The target is the phosphate regulon transcriptional regulatory protein PhoB.

Target sequence: MALIAIIEDEQDLLDLLEYHLQKEGYETFAAISVKPIEKLLEEETPDLMIVDRNLPGVEGSEFVQQLRSRGYNIPVIFLTAKVSDTEIEEGFLRGGDDYVTKPFNVKELMHRVRAVLRRSKPEESSEIIYRDITIKPKSYEVFIDGKKIDLTRLEFKLLLELVTHKNMVLSRDQLLEKVWGDDGDYQDRTVNVAVNRLKEKIDPDKSKNYIKSIRGVGYQVC

Starting minibinder sequence: DFEIERLFPAQRALGYVDRYKGGKKADELMERIKERFKNLKSENAKKMFERLKRFYEIQREVLDE

A model of the two together, with the target as the first chain:
């Protein structure tokens, strides 16, 4: 049974969220401030957190960013009245996995909770091995022959997408959608640059040939 | 599991201890919950009840600071 932590200073909303999450079969930890969450994390790791960005004296995305810097990678849905593109982008950059604007539809929020839990659980539960590459999705770590390789978040997502679709040719459009998201004006050249940067880090000697370019189609890991 | 369904209202009733101002009402409620659920049969319900008690202690510690 999944454990969902909720941080919301408005008691009526916190009670509503807890009630509906429990009706969906989730166990809950409800807090009106960040302090109980900090103590909880000393003993247990929730499967998901729902975090209000506007808490008394605390910006919720900054709290999450702080947790990320301490090695906590718990999936996060932000609740926010803030709807500007800049504010939304900021939340994602600070480690949010999704957001919901207030006022919100409870049925939609429950759907997003289910979707986020489904996406995150497989990555958290497994180490991925491909040839001499070991990928640890939860910690964003990559090892080649036991040596840690420093990848940017983008390069890591690119490698992970290719390896999880081993033996499949992924088009540049598919990689743009999966790695960069479908919300920007990115070009095919952007994918080519990122693949080349990744190759220089994982195969500087060009002896391993992990990533194959399929002319006119895309990229593949075999 | 009907025992888990009975525990959800108890967990919500405890909620976050701060709303009971000073915690005395929450402590009294917690003692009643311990008595009500002392004979759980389901292993999953027993685990949930242990977690409920620990969550209460966490919230109590924050309030007492």
């Amino acid at each position: 049974m999944a454990l969902i932590a909720i941080i919301e200073d408005e008691q009526d909303l916190l009670d509503l969220l807890e009630y509906h999450l429990q009706k969906e079969g989730y166990e809950t930890f409800a807090a009106i401030s960040v302090k109980p969450i900090e103590k909880l994390l000393e003993e247990e790791t929730p499967d998901l957190m729902i975090v209000d960005r506007n808490l008394p004296g605390v910006e919720g995305s900054e709290f999450v960013q702080q947790l990320r810097s301490r090695g906590y990678n718990i999936p996060v849905i932000f609740l926010t009245a803030k709807v500007s593109d800049t504010e939304i982008e900021e939340g994602f950059l600070r480690g949010g996995d999704d957001y919901v604007t207030k006022p919100f539809n409870v049925k939609e929020l429950m759907h997003r909770v289910r979707a986020v839990l489904r996406r995150s659980k497989p990555e958290e539960s497994s180490e991925i091995i491909y040839r001499d590459i070991t990928i640890k999705p939860k910690s964003y770590e990559v090892f080649i022959d036991g040596k840690k390789i420093d990848l940017t978040r983008l390069e890591f997502k690119l490698l992970l997408e290719l390896v999880t679709h081993k033996n499949m040719v992924l088009s540049r459009d598919q990689l743009l959608e999966k790695v960069w998201g479908d919300d920007g004006d990115y070009q095919d050249r952007t994918v080519n640059v990122a693949v080349n940067r990744l190759k220089e880090k994982i195969d500087p000697d060009k002896s391993k040939n992990y990533i194959k370019s399929i002319r006119g189609v895309g990229y593949q890991v075999c | 599991d009907f025992e888990i369904e009975r525990l959800f209202p108890a967990q919500r009733a405890l909620g976050y201890v701060d709303r009971y101002k000073g915690g005395k009402k929450a402590d009294e409620l917690m003692e009643r919950i311990k008595e009500r659920f002392k004979n759980l049969k389901s292993e999953n319900a027993k685990k949930m009840f242990e977690r409920l008690k620990r969550f209460y202690e966490i919230q109590r510690e924050v309030l007492d600071e």

All structures and effects on binding described here come from computation, not from experiment.

The first variant carries the change Y16F in helix 1 of the binder, where the tyrosine lies against target Q11, L14 and I32 and forms a hydrogen bond with target D15. The change is predicted to improve binding. F16 only grazes D15, but binder Y20 now meets target Q11 and hydrogen-bonds to target D12, while binder E61 leaves target K39. Removing the hydroxyl may let the helix settle differently, so that the benefit arises at a neighbouring residue. This variant becomes the parent sequence.

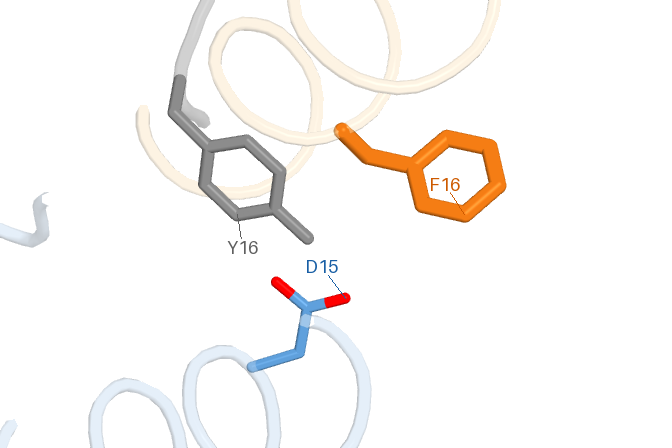
Y16F beside target D15, with the old binder laid onto the new pose, the old side chain in gray, the new one in orange and the target residue in blue. Here and below, any dashes link polar atoms that lie close in one sampled model; a bond that most other predictions lack is treated as absent in the text.

E57K and Q59W are made together in helix 3. Binder E57 has no lasting contact with the target, and Q59 hydrogen-bonds to the backbone of target A30. The variant is expected to be a stronger binder. K57 also finds no steady partner, whereas W59 rests on target F29. Helix 1 contacts shift too: binder R19 gains target L14 and I32, and binder Q11 loses its bond to target Q22. Aromatic packing plausibly repays the lost hydrogen bonds, although the charge reversal at 57 may also suit this acidic target. Both changes are kept.

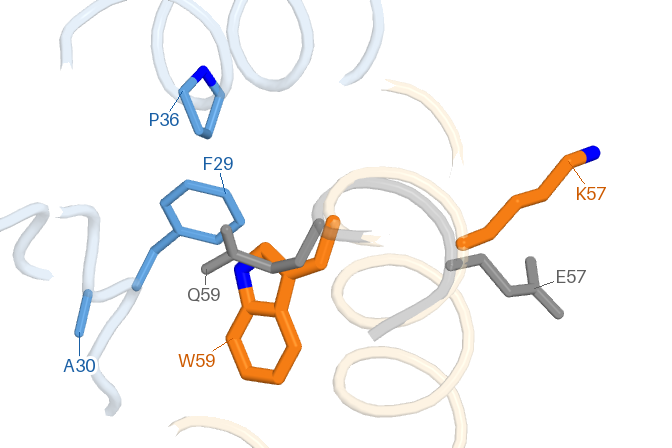
Q59W and E57K, shown with target F29, A30 and P36.

The next variant combines R19Y with F55S. Binder R19 touches target L14 and I32 and forms a salt bridge with D15, while binder F55 sits in a nonpolar patch made by target L3, F29 and L40. This is a much poorer predicted binder. The new tyrosine reaches only target Q11, S55 retains only F29, and binder W59 loses its contact with F29. Serine is probably too small and polar to cover the patch, though the lost salt bridge may contribute. The parent sequence is retained.

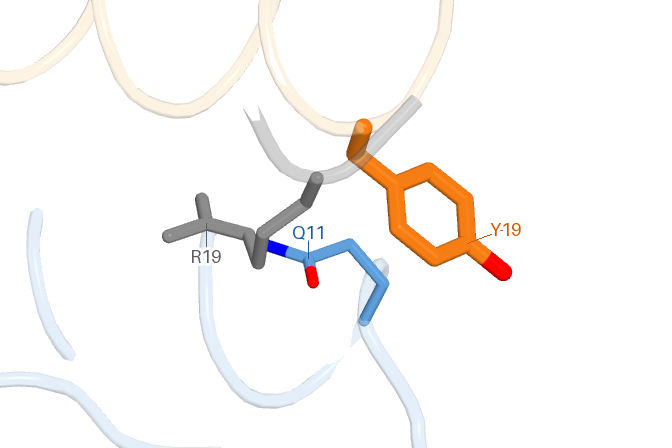
R19Y near target Q11, with the old binder superposed on the new pose.

I4V, N44E and I58V follow as a group. In the parent sequence, I4 touches target M1, N44 has no steady partner, and I58 lies among target F29, P36, K39 and L40. Together the changes are predicted to improve binding. V4 still touches M1, and binder E44 now lies against that residue and hydrogen-bonds to its backbone. V58 keeps F29, K39 and L40 while exchanging P36 for target E43, and binder F8 gains target G25 and E27. A closer fit around the target's N-terminus is one possible reason, but no single change can be credited. All three enter the parent sequence.

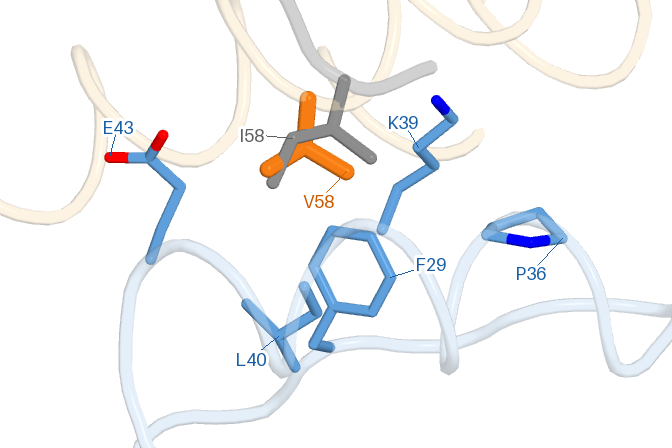
I58V among target F29, P36, K39, L40 and E43.

Another variant alters helix 3 with M48Y, R54H and V58N. Binder M48 contacts target M1 and E27, R54 forms a salt bridge with target E44, and V58 lies against target F29, K39, L40 and E43. The variant is predicted to bind far more weakly. No reliable bound arrangement emerges, so the new side chains cannot be assigned contacts. A polar amide beside F29 and L40, a weakened charge pair and extra bulk at 48 could each do harm. None is adopted.

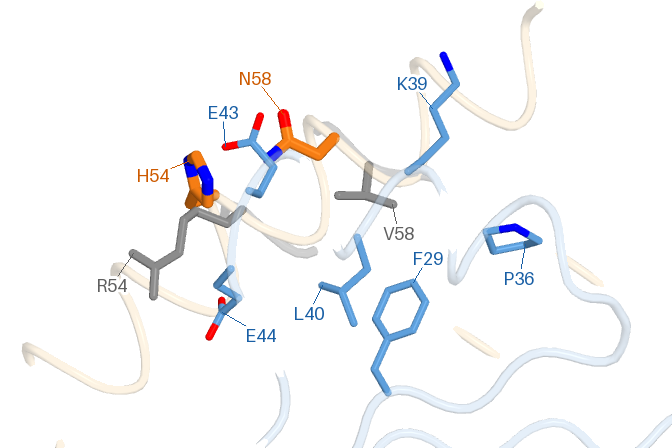
V58N and R54H with target F29, P36, K39, L40, E43 and E44, the variant laid onto the earlier design's pose.

E61Y replaces a binder glutamate that sits near the like charges of target E42 and E43. The change is predicted to impair binding severely. Y61 leans on target K39, but contacts disappear elsewhere: binder R19 with the backbone of target A30, M48 with target M1, and F55 with target T28. The local chemistry does not explain the result, since removing a repulsion would ordinarily help. The ring may instead shift the binder as a whole. E61 stays.

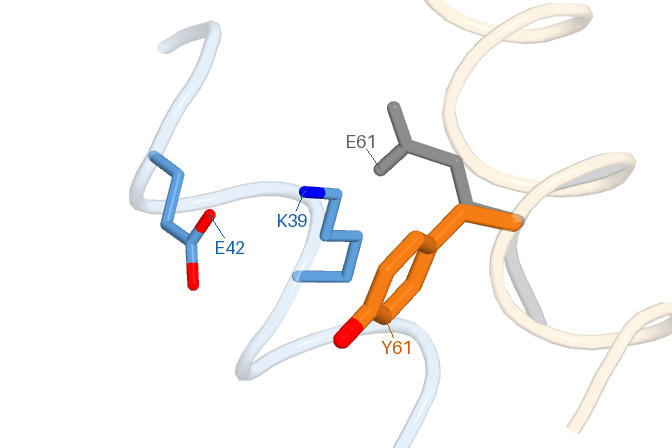
E61Y next to target K39 and E42.

E44Y is then paired with F55V. Binder E44 touches target M1 and bonds to its backbone, and F55 covers target L3, T28, F29 and L40. The result is expected to be a much weaker binder, and its placement on the target is uncertain. As with serine earlier, valine at 55 probably cannot span the nonpolar patch, although the change at 44 may share the responsibility. Both are discarded.

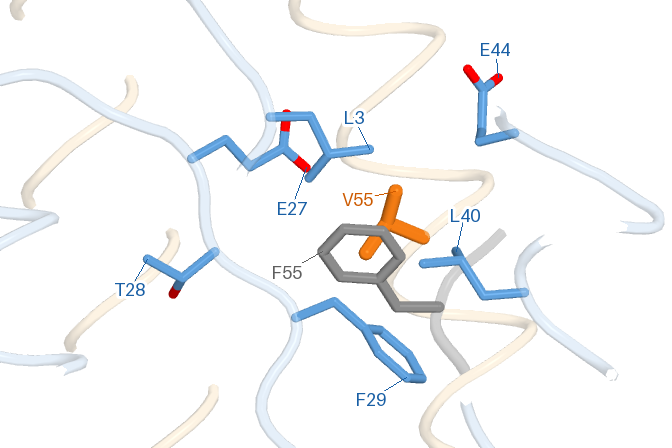
F55V with target L3, E27, T28, F29, L40 and E44.

R54K exchanges one positive side chain for another at the binder position that forms a salt bridge with target E44. The lysine variant is a far poorer predicted binder. K54 still pairs with that glutamate, but binder R51 no longer packs against it, F55 loses target T28, and K57 loses its packing against target E43. Charge alone therefore seems insufficient. The broad, flat guanidinium group of arginine may support a geometry on which its neighbours depend, and R54 remains in the parent sequence.

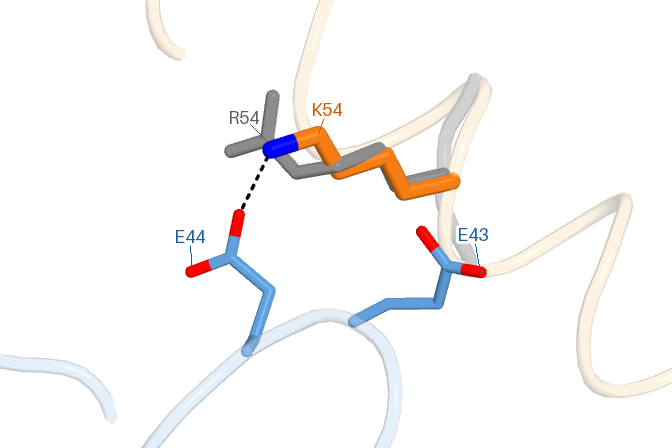
R54K beside target E43 and E44.

V58F is tested alone, at the binder valine surrounded by target F29, K39, L40 and E43. This variant is predicted to bind much more weakly, and it yields no dependable model of the complex. Isoleucine and valine are both accommodated here, so the likely problem is a rigid ring too large for the available space. The valine is kept.

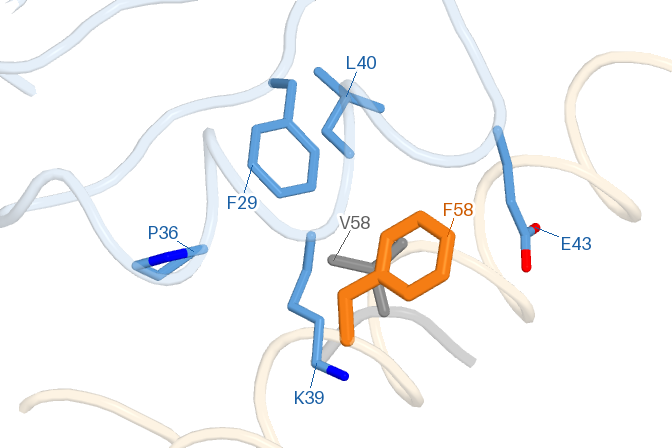
V58F amid target F29, P36, K39, L40 and E43.

M48F puts an aromatic ring in place of the binder methionine that rests on target M1 and E27. The change is predicted to impair binding greatly. F48 touches the same residues, yet helix 1 loosens: binder F8 loses target G25, binder Q11 its hydrogen bond to target E27, and R19 its contact with target L14. A flexible methionine may adapt to this surface in a way that a ring cannot, which would also fit the earlier variant containing M48Y. The parent sequence is unchanged.

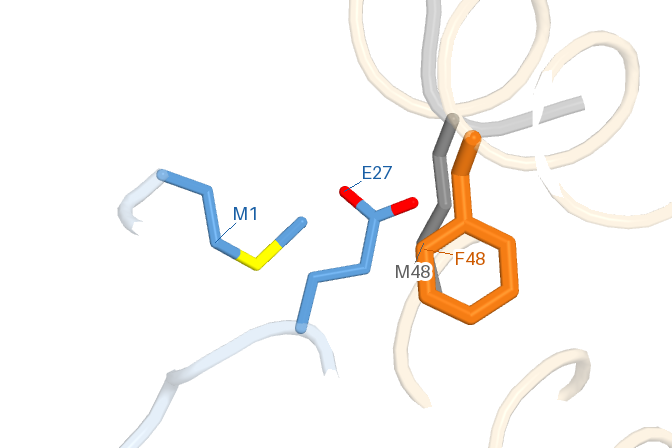
M48F with target M1 and E27.

With F55L, leucine replaces the binder ring that covers target L3, T28, F29 and L40. A much weaker binder is expected. L55 holds only F29. Binder E61 gains a salt bridge with target K39, but helix 1 loses contacts with target L14, E18 and E27. Because this change stands alone, it shows the importance of position 55 more directly than the serine and valine variants do. The patch appears to need the breadth of phenylalanine as well as its hydrophobicity, and F55 is retained.

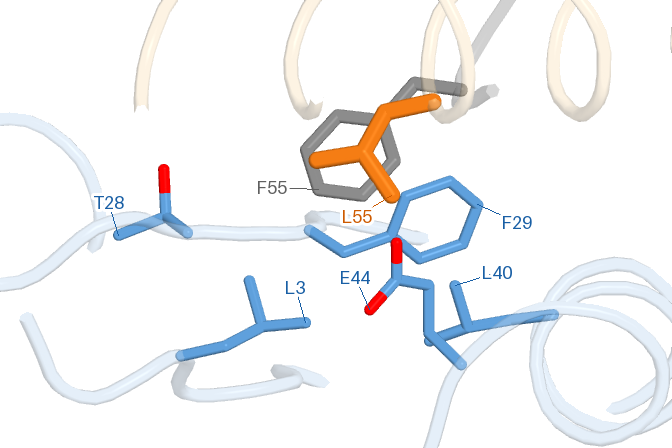
F55L shown with target L3, T28, F29, L40 and E44.

R12K and E44K come together in the next variant. Binder R12 lies along target E18, Y19 and Q22 and hydrogen-bonds to Q22, while binder E44 engages target M1. The variant is a poorer predicted binder. K12 keeps only E18, and K44 has no persistent contact. Lysine seems unable to reproduce the hydrogen bonding at either site, though the cost cannot be divided between them. Neither change is carried forward.

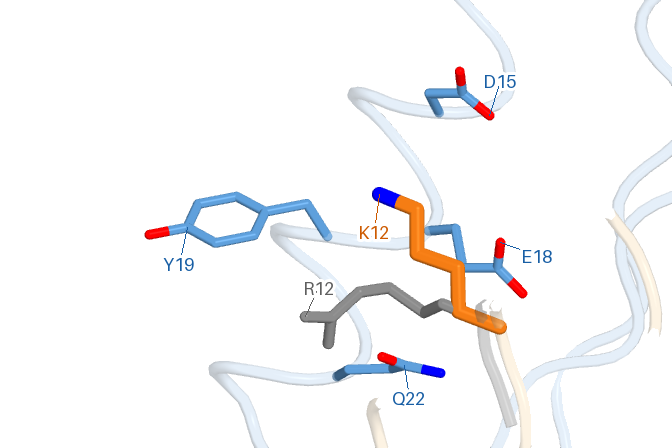
R12K near target D15, E18, Y19 and Q22.

R51D reverses the charge of a binder arginine that forms salt bridges with target E27 and E44, touches target L3 and hydrogen-bonds to the backbone of target M1. Binding is predicted to be severely impaired, and the variant cannot be placed on the target with confidence. A short, negative side chain would presumably forfeit these interactions and be repelled by both glutamates. R51 stays.

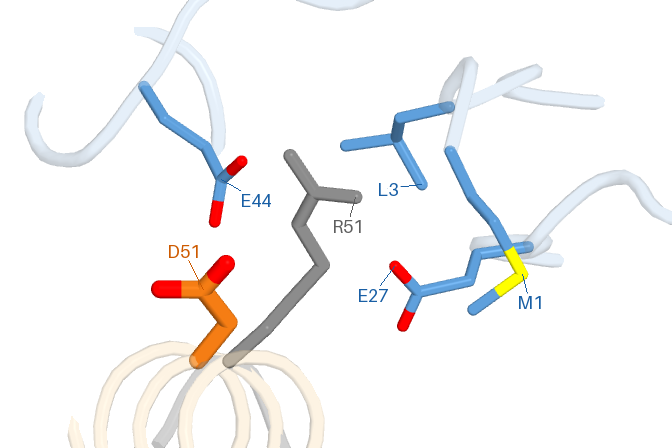
R51D with target M1, L3, E27 and E44, the variant superposed on the earlier design's pose.

R19N shortens a helix 1 residue that touches target L14 and A30, pairs with target D15 and hydrogen-bonds to the A30 backbone. The variant is predicted to bind more tightly. N19 gives up the salt bridge, but it hydrogen-bonds to the backbone of both A30 and I32 of the target and lies against A31 and I32. An amide can both donate and accept hydrogen bonds, which suits exposed backbone along a strand, and a short side chain loses less freedom on binding. The tyrosine tried earlier lacks this pairing of reach and chemistry, which may explain why it settles elsewhere. N19 joins the parent sequence.

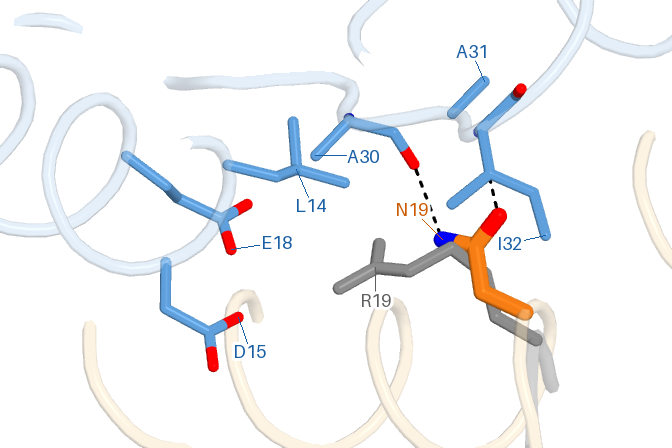
R19N with target L14, D15, E18, A30, A31 and I32.

V4I is combined with Q11F. Binder V4 touches target M1, and binder Q11 hydrogen-bonds to target Q22, E27 and the backbone of T28. This variant is expected to be a far weaker binder, with no trustworthy bound structure. Isoleucine at 4 is tolerated in the earlier parent sequences, so suspicion falls on F11, whose ring cannot replace the glutamine's hydrogen bonds. The changes are not tested separately, however, and both are dropped.

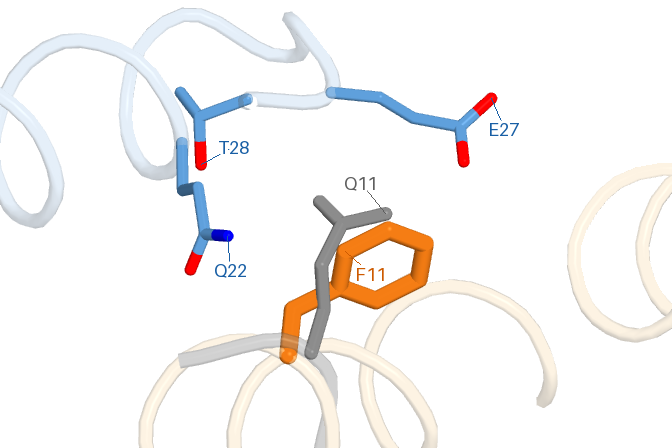
Q11F with target Q22, E27 and T28, the variant laid onto the earlier design's pose.

The best design overall is the parent sequence established by R19N, which also carries I4V, Y16F, N44E, E57K, I58V and Q59W. It is a much better predicted binder than the starting design, and its interface is modelled with confidence.

Final sequence: DFEVERLFPAQRALGFVDNYKGGKKADELMERIKERFKNLKSEEAKKMFERLKRFYKVWREVLDE

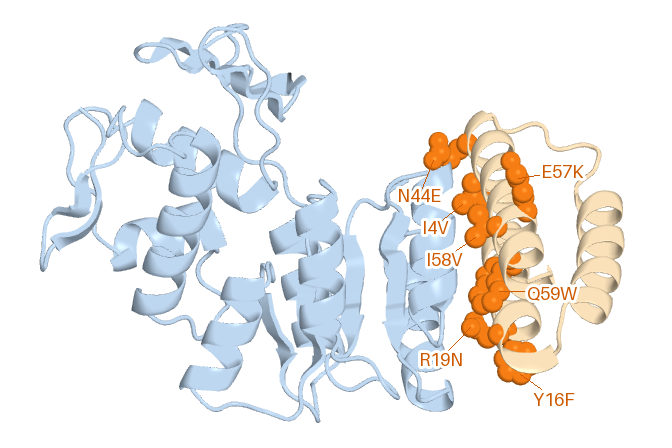
The whole final complex, with the target in pale blue, the binder in pale orange and the side chains that differ from the start as orange spheres.

The predictions favor a binder whose helix 3 covers the nonpolar surface around target L3, F29, P36 and L40 with closely fitted side chains: phenylalanine at 55, a compact branched residue at 58 and, less certainly, tryptophan at 59. Beside this core they favor arginines at 51 and 54 facing target E27 and E44, with binder K57 pairing with target E43. Target M1 is held by binder V4, F8, E44 and a flexible M48. On helix 1, the preferred design uses the amides of Q11 and N19 to bond to the target backbone from T28 to I32, and R12 to engage target Q22.

The clearest things to avoid in the binder are a smaller residue at 55, an aromatic ring at 48, 58 or 61, an acid at 51 and lysine at 54. Evidence from combined changes also argues against a ring at 11, a polar residue at 58 and lysine at 12 or 44. Against this target, preserving charge or hydrophobicity is often not enough to preserve predicted binding, and the shape of the side chain appears to matter as well.